The binder, an antibody Fv, covers a patch of helices and connecting loops on a Sel1 repeat family protein from Bacteroidota, where charged side chains lie beside exposed leucine and tryptophan. All structures and binding outcomes here are computed predictions, and none is an experimental measurement.

Target: MTLDQFNQSLTQAQPPADVHPVLQALWYDANGNWAHAHEIAQSQEGNQPYDHLHAYLHRKEGDRFNANYWYRRAGATFFNGSLDEEWKQLVQNYCRG

Starting design: VH: EVKLQESGPGLVAPSQSLSITCTVSGFSLTSYIVNWVRQPPGKGLEWLGMIYPSGGKYYNSALKSRLSISKDNSKSQVFLKMNSLQTDDTARYYCARDELLDGRRVIGYWGQGTSVTVSS VL: DIELTQSPASLAVSLGQRATISCRASKSDDFLIFSLIFWYQQKPGQPPKLLIYLTSNRASGVPDRFWGSGSGTDFTLNIHPVEEEDAATYYCQHQFLETSTFGAGTKLEIK

Folding the sequences together gives this model.
């Protein structure tokens, strides 16, 4: 799935079916469904992509302690930028091109 | 059932600070995002910012340096503070709660708003 | 941040005719922005009321004579047939992640 295809999917009734679950979580997050995105992040604790998503979601809600915990678990530094910038970076990890 | 009610000072002098309280009922501030939106007389809506259930805060980038949003979950109150008021900050100020429609976030519930006039 | 340009600023329409209100998004954020469009109705002395979410979905209780459409950067709210109770100001809104922007509004008057 290309980045443009993913962007077009954001108004569809459901996330794209044939993509990584973290990309589906980022679809829910973009639509304001933090809780569903967080459920996906929790479904595979210890898996690097899911732990990075988990960190991002806690940063987004303002839970700095949990965000820092999950960034460390993911082997990533605490992101220094806007939420939009981190969302875009995470989405691009799962898009072709 | 879901209700939001704004309470503010009515009249404020230029260069002073504005403080508005949004008192909510019918839902918990630990579960919903609350937005602040203003509307100058005879003009359009301007989104000011929002606060997450856990306390994360985000602001209109043009106004960010003058805005502060906070809340007290136990009192069911959300607070808006705006510094360095000018006459063009005269507006009706709304608090409004998000909801999910088909899993998508919208601003679904609005208070009646409170009028604030900035004048000497 | 995204900017929303609504046109016209005001519109006068006869009962039973069609009103068309435009919202154009102009922004450099590369890949997401435009399809997350919402429409609100505001009558004098009242807070705004959600009509349309995500370009074309009607909120609960909104009559079929209201519909939204659009793609790319160009979006419309349509009202047909226009009724007396539709005299109001209509706002488009874009909401993505932690940012939200309203258009300047379009006032609909009944001739």
């Amino acid at each position: 799935m290309t980045l443009d295809q993913f962007n077009q999917s954001l108004t569809q009734a459901q996330p794209p079916a044939d993509v990584h679950p973290v990309l589906q979580a980022l679809w829910y997050d973009a639509n304001g469904n933090w809780a569903h995105a967080h459920e996906i992040a929790q479904s595979q604790e210890g898996n690097q992509p899911y732990d990075h998503l988990h960190a991002y979601l806690h940063r987004k809600e303002g839970d700095r302690f949990n965000a820092n915990y999950w960034y460390r678990r993911a082997g990533a530094t605490f992101f220094n930028g806007s939420l939009d910038e981190e969302w875009k970076q995470l989405v691009q990890n799962y898009c072709r091109g | 059932e879901v209700k939001l009610q704004e309470s503010g000072p009515g009249l404020v002098a230029p260069s002073q600070s504005l403080s508005i309280t949004c008192t909510v009922s019918g839902f918990s501030l630990t579960s919903y995002i609350v937005n602040w939106v203003r509307q100058p007389p005879g003009k359009g809506l301007e989104w000011l910012g929002m606060i997450y259930p856990s306390g994360g805060k985000y602001y209109n980038s043009a106004l960010k340096s003058r805005l502060s949003i906070s809340k007290d979950n136990s009192k069911s109150q959300v607070f808006l503070k705006m510094n360095s008021l000018q006459t063009d900050d005269t507006a009706r100020y709304y608090c409004a709660r998000d909801e999910l429609l088909d899993g998508r976030r919208v601003i679904g519930y609005w208070g009646q708003g409170t009028s604030v006039t900035v004048s000497s | 941040d995204i900017e929303l340009t609504q046109s016209p600023a005001s519109l006068a329409v006869s009962l039973g005719q069609r009103a068309t209100i435009s919202c154009r998004a102009s922004k450099s954020d590369d890949f997401l922005i435009f399809s997350l469009i919402f429409w609100y109705q505001q009558k004098p002395g009242q807070p705004p009321k959600l009509l349309i979410y995500l370009t074309s979905n009607r909120a609960s209780g909104v009559p079929d004579r209201f519909w939204g459409s659009g793609s790319g950067t160009d979006f419309t709210l349509n009202i047909h047939p226009v009724e007396e109770e539709d005299a109001a100001t209509y706002y488009c809104q874009h909401q993505f992640l932690e940012t939200s922007t309203f258009g300047a509004g379009t006032k609909l008057e009944i001739k």

Numbering runs sequentially along each chain. Binder residues are marked VH or VL, and unmarked residues belong to the target. At the start, CDR-H2 meets K60 and E61, CDR-H3 lies along N31 to N33, and the VL loops cover the area around L83, W87 and K88. Each mutant is built on and compared with the working design, the best so far.

VH Y52→R is computed to be strongly unfavorable. The tyrosine rests against K60 and E61, and with arginine the complex has no reliable placement. Trading a neutral ring for a positive charge beside K60 may be the cause.

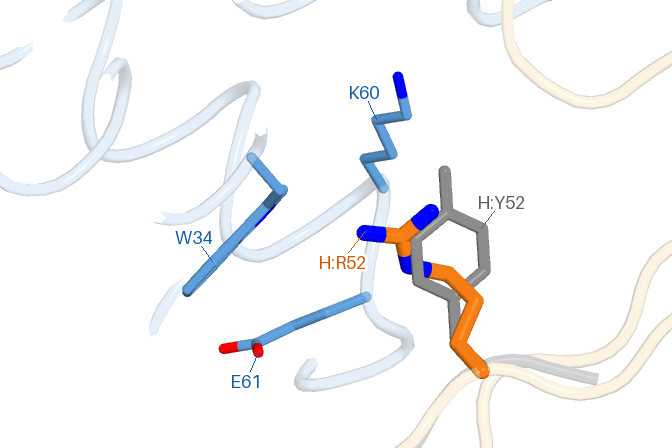
VH Y52→R near target W34, K60 and E61, with the old side chain gray, the new one orange and target residues blue. These views use one predicted model apiece and draw its polar contacts as dashes; the text follows the consensus of the predictions, so the two can differ.

With VH Y58→N, VH G103→S and VL S35→H, predicted binding is essentially unchanged. The shorter VH N58 gives up the tyrosine's hydrogen bond to the K60 backbone and its contact with L83. VH S103 meets Y28, VL H35 only grazes T11, and VL L97 picks up A30. Losses and gains may cancel, and the starting design stays.

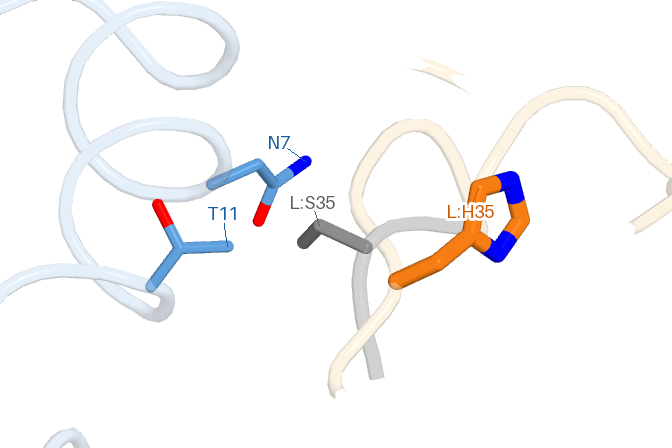
VL S35→H near target N7 and T11.

Combining VH Y52→P, VH G56→K and VL L32→R brings a large predicted loss. Originally VH Y52 lies against K60 and E61, VH G56 makes a backbone-to-backbone hydrogen bond with E61, and VL L32 touches W87. The mutant cannot be placed with confidence, and no single mutation can be blamed.

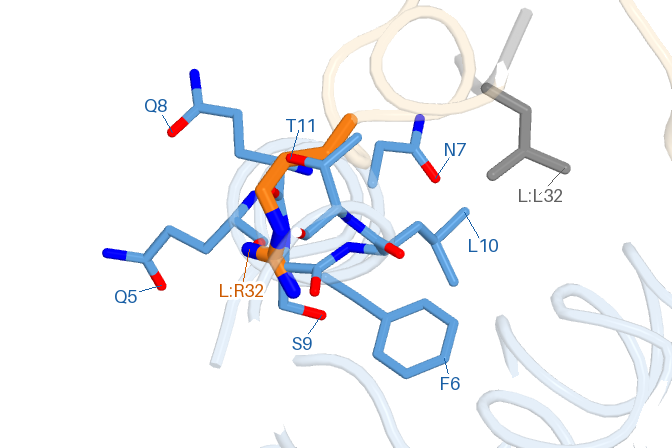
VL L32→R laid onto the earlier design's pose, beside target Q5 through T11.

For VH S54→R, predicted binding is much stronger. Serine hydrogen-bonds to the side chain and backbone of E61. Arginine gives up those bonds but still lies along E61 and reaches D63 to form a salt bridge. A long, positive side chain appears to suit this acidic loop, and the mutant becomes the working design.

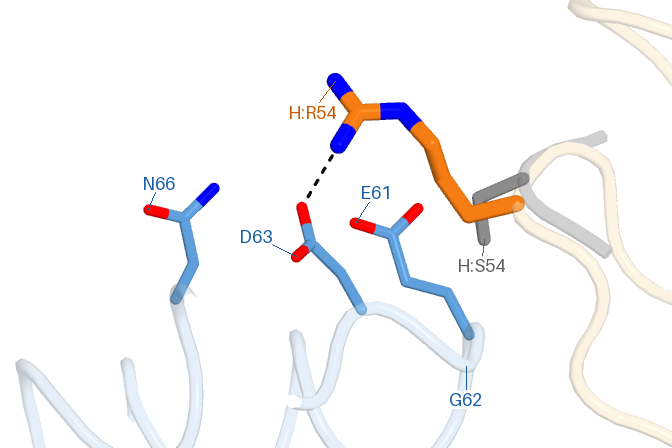
VH S54→R with target E61, G62, D63 and N66.

VH L100→F is inferior by the score. Leucine contacts N33, while phenylalanine touches both G32 and N33, so the contacts do not explain the loss. Leucine stays.

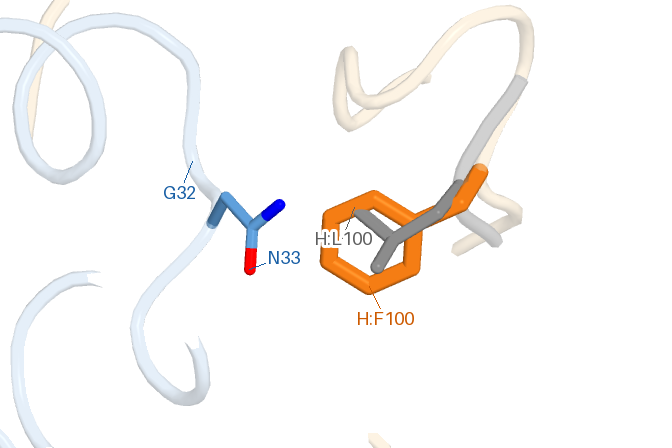
VH L100→F beside target G32 and N33.

Predicted binding is sharply reduced by VH Y52→K. The ring that lies against K60 and E61 is gone, and no dependable pose emerges. As with the earlier arginine, a flexible cation seems a poor substitute in these surroundings.

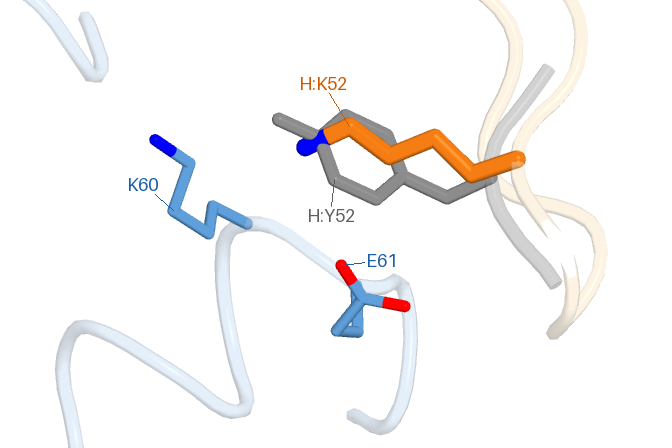
VH Y52→K beside target K60 and E61.

VL S35→P leaves the score about level. Serine rests against T11, which proline only brushes. Nearby, VL F31 gains a contact with Q92 and VL I33 loses one with N7. The position looks peripheral, and serine is kept.

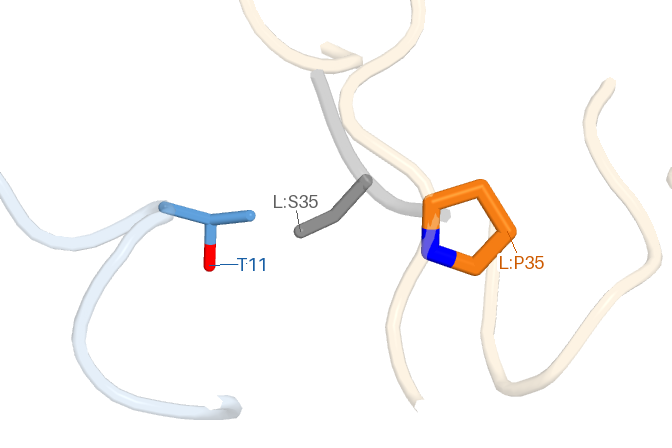
VL S35→P next to target T11.

Together, VH R54→H, VL F31→V and VL I33→L are computed to be highly unfavorable. The mutations remove the arginine that pairs with D63, shrink a ring that spans L3, N7, W87 and K88, and reshape a side chain touching N7 and L10. The resulting pose is too uncertain to show which matters most.

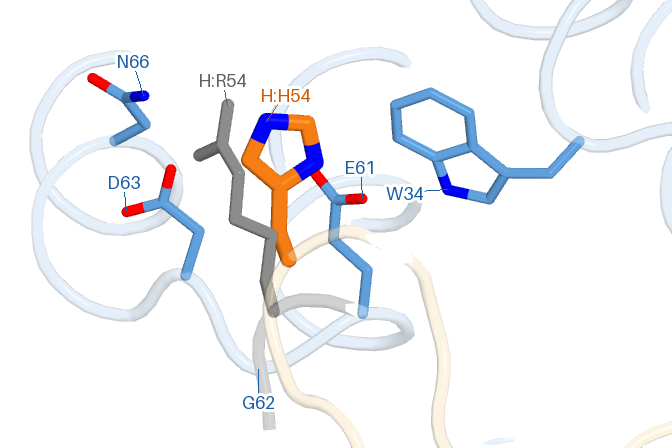
VH R54→H with target W34, E61, G62, D63 and N66.

With VH Y52→N, predicted binding is much weaker. Asparagine offers far less surface to K60 and E61 than tyrosine, and the binder again finds no convincing placement. Since asparagine is neutral, added charge cannot explain every loss here, and the ring's packing probably matters in this working design.

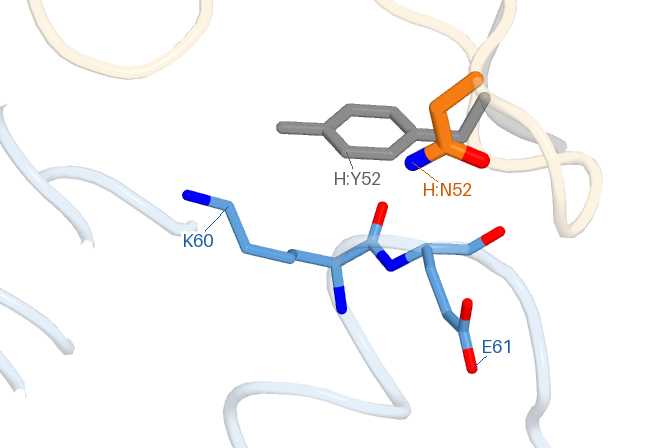
VH Y52→N laid onto the earlier design's pose, near target K60 and E61.

VL S35→E is computed to be roughly neutral. Glutamate makes only glancing contact with T11, where serine sits more closely, and its charge finds no partner on the target. The position again seems tolerant, and the working design stands.

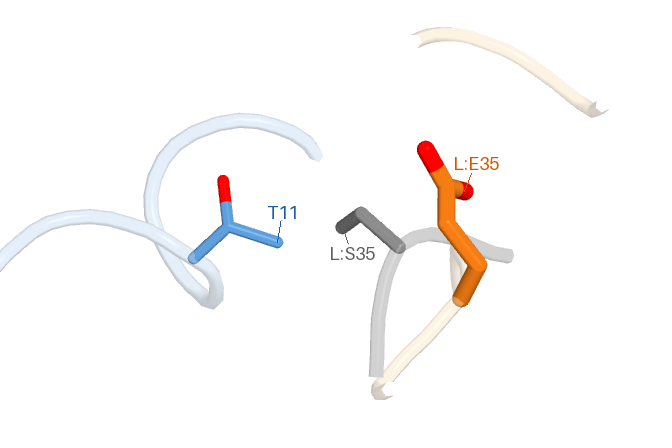
VL S35→E next to target T11.

VH R104→H gives a predicted loss. Histidine keeps the contacts with W27 and N31, including the hydrogen bond to N31, but drops arginine's hydrogen bonds to the backbone of L10 and Q12. It is probably too short to bridge both parts of the target, and arginine is retained.

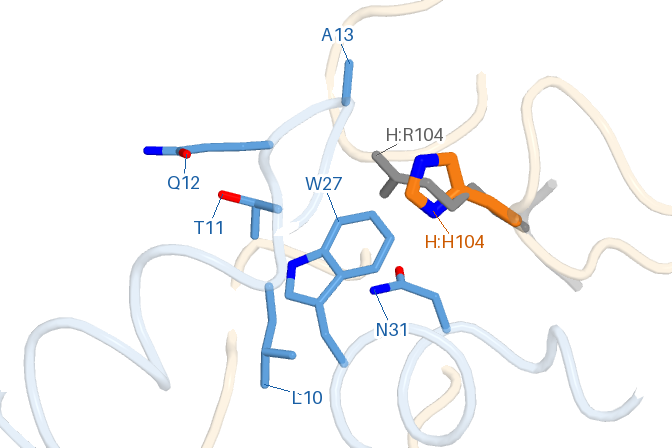
VH R104→H among target L10 to A13, W27 and N31.

With VH Y52→R, VH K57→T and VL F96→K, predicted binding is improved. VH R52 lies against K60 and E61 as the tyrosine did and adds a salt bridge to E61, despite the nearby positive charge of K60. Neither residue at VH 57 has a lasting target contact. VL 96 trades phenylalanine's contact with W87 for lysine's with D84, close to the like-charged K88.

Elsewhere, hydrogen bonds form from the VH R54 backbone to E61, from VH R104 to the T11 backbone, and from the VL D30 backbone to N7, while some packing against N7, W27 and D29 is lost. VH Y52→R alone was a large predicted loss in the starting design, so its effect seems to depend on context. Removing the neighboring VH K57 might ease charge crowding, but no mutation is isolated here. All three enter the working design.

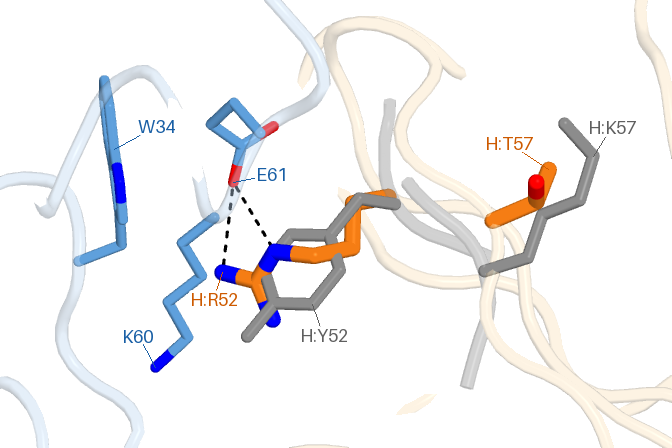
VH Y52→R and VH K57→T near target W34, K60 and E61.

A large predicted loss follows VL E98→Q. Glutamate lies against S82 and L83 and hydrogen-bonds to the L83 backbone, whereas glutamine touches K60 and L83 without that bond. VL K96 gains a salt bridge to D84, but VL D29 loses its own to K88, and CDR-L1 also loses contacts with L3 and N7. The carboxylate, a stronger hydrogen-bond acceptor than the amide, may hold VL in position, and it stays.

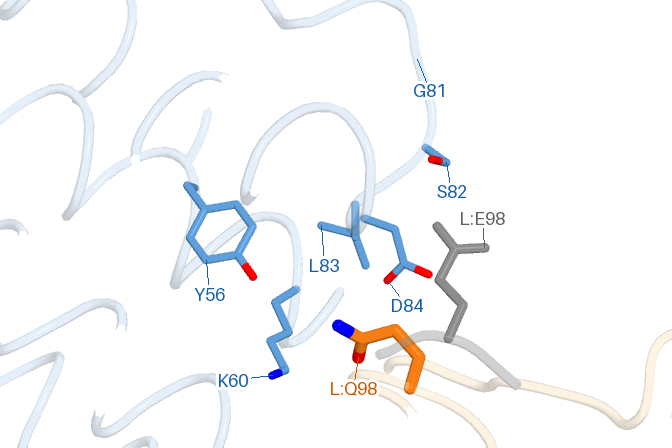
VL E98→Q among target Y56, K60 and G81 to D84.

Predicted binding is weaker with VL F31→L. Phenylalanine fits among L3, N7, W87, K88 and V91, while leucine reaches only K88. The VL D29 salt bridge and the VL D30 hydrogen bond also disappear, and VL L32 shifts from T11 to W87. The broad ring seems to seat the whole loop, and it is kept.

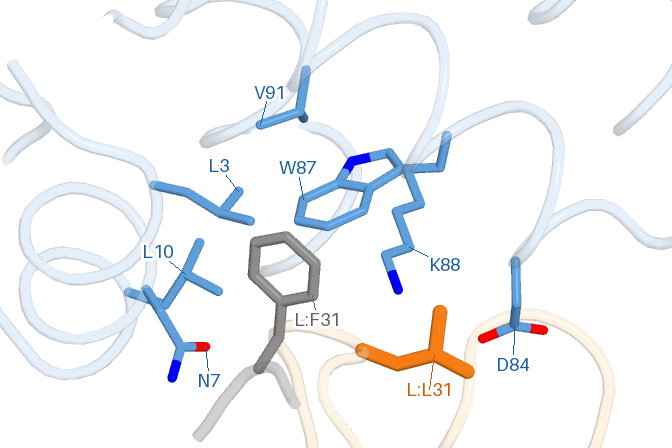
VL F31→L among target L3, N7, L10, D84, W87, K88 and V91.

VH Y58→R is computed to be unfavorable. Arginine still touches L83, but loses the hydrogen bond to the K60 backbone and brings a positive charge near R59. The earlier mutant containing VH N58 also lacked that bond at no clear cost, so repulsion is the likelier explanation.

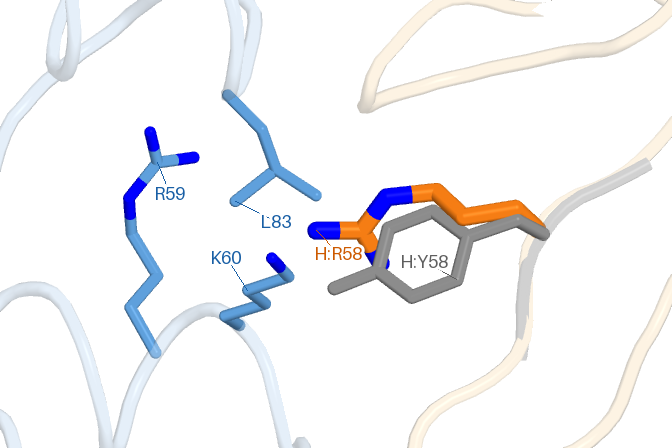
VH Y58→R with target R59, K60 and L83.

The combination of VH Y58→F, VL I33→P and VL F34→Y is far inferior by the score. It removes the hydroxyl that bonds to the K60 backbone, puts proline where isoleucine meets L10, A30 and N31, and adds a hydroxyl to the ring against A30 and W87. With no trustworthy pose, the separate effects remain unknown.

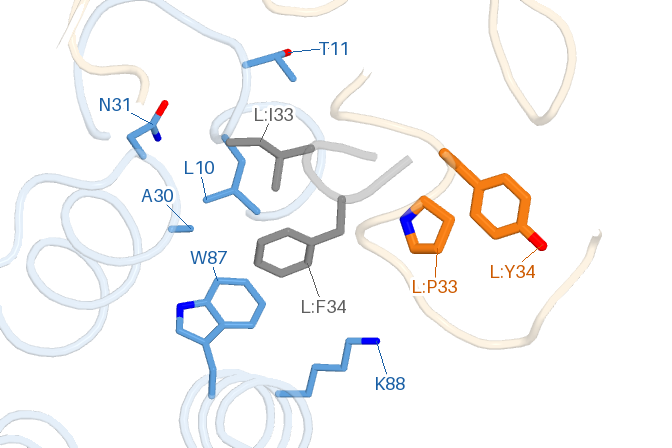
VL I33→P and VL F34→Y laid onto the earlier design's pose, near target L10, T11, A30, N31, W87 and K88.

With VH R54→G, VH Y58→E and VH L100→I, predicted binding is greatly reduced. In the working design VH R54 now lies against W34 and E61, but glycine scarcely reaches E61. VH E58 loses the bond to K60 and only skims L83, and VH I100 keeps G32 but not N33. VH R52 exchanges its E61 salt bridge for a hydrogen bond to the K60 backbone, and VH R105 and VL I33 lose contacts with N31. The cost may be spread across these changes.

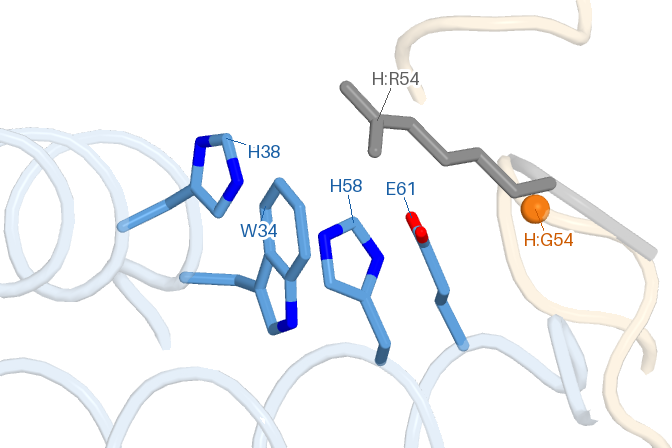
VH R54→G near target W34, H38, H58 and E61.

VL I33→V makes little difference to predicted binding. Isoleucine touches L10, A30 and N31, while valine is modelled against W87. Polar links from VH R104 to T11, VL D29 to K88 and VL D30 to N7 drop out, which suggests they are not essential. Isoleucine stays.

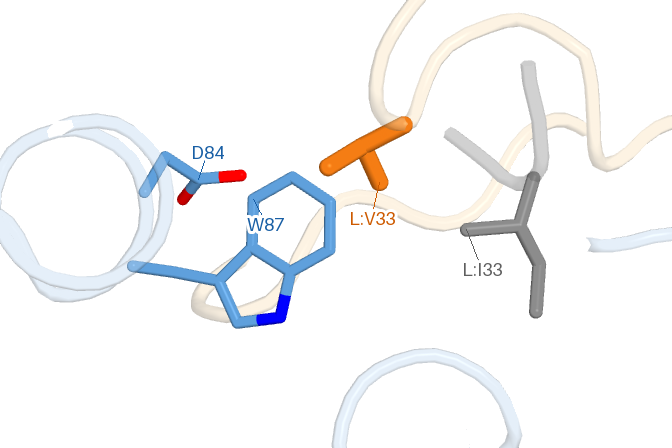
VL I33→V with the old binder laid onto the new pose, near target D84 and W87.

The best design overall carries VH Y52→R, VH S54→R, VH K57→T and VL F96→K. Its predicted binding is much stronger than that of the starting design, and its interface is modelled with moderate confidence.

Final design: VH: EVKLQESGPGLVAPSQSLSITCTVSGFSLTSYIVNWVRQPPGKGLEWLGMIRPRGGTYYNSALKSRLSISKDNSKSQVFLKMNSLQTDDTARYYCARDELLDGRRVIGYWGQGTSVTVSS VL: DIELTQSPASLAVSLGQRATISCRASKSDDFLIFSLIFWYQQKPGQPPKLLIYLTSNRASGVPDRFWGSGSGTDFTLNIHPVEEEDAATYYCQHQKLETSTFGAGTKLEIK

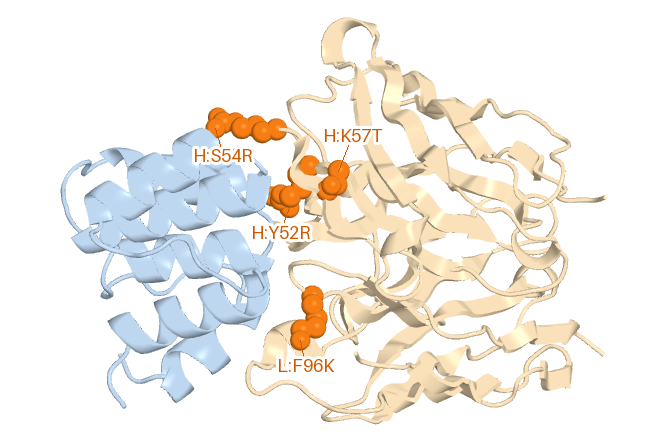
The whole final complex, with the target pale blue, the binder pale orange and side chains that differ from the start as orange spheres.

Against this target, the predictions favor a long, positive side chain at VH 54 beside E61, where arginine gives the only gain traced to a single mutation. Its D63 salt bridge is absent from the final model, so that pairing may not be the whole reason. VH 52 needs a side chain that covers K60 and E61: tyrosine, or arginine in the company of VH R54, VH T57 and VL K96. Along the rest of the site, the predictions favor arginine at VH 104 to reach the backbone around Q12, leucine at VH 100 by N33, an aromatic ring at VL 31 between L3 and W87, and glutamate at VL 98 to bond with the L83 backbone.

They disfavor lysine or asparagine at VH 52, a positive charge at VH 58 near R59, phenylalanine at VH 100, smaller side chains at VH 104 or VL 31, and glutamine at VL 98. VL 35 accepts varied chemistry and VL 33 accepts valine, with no predicted gain from either.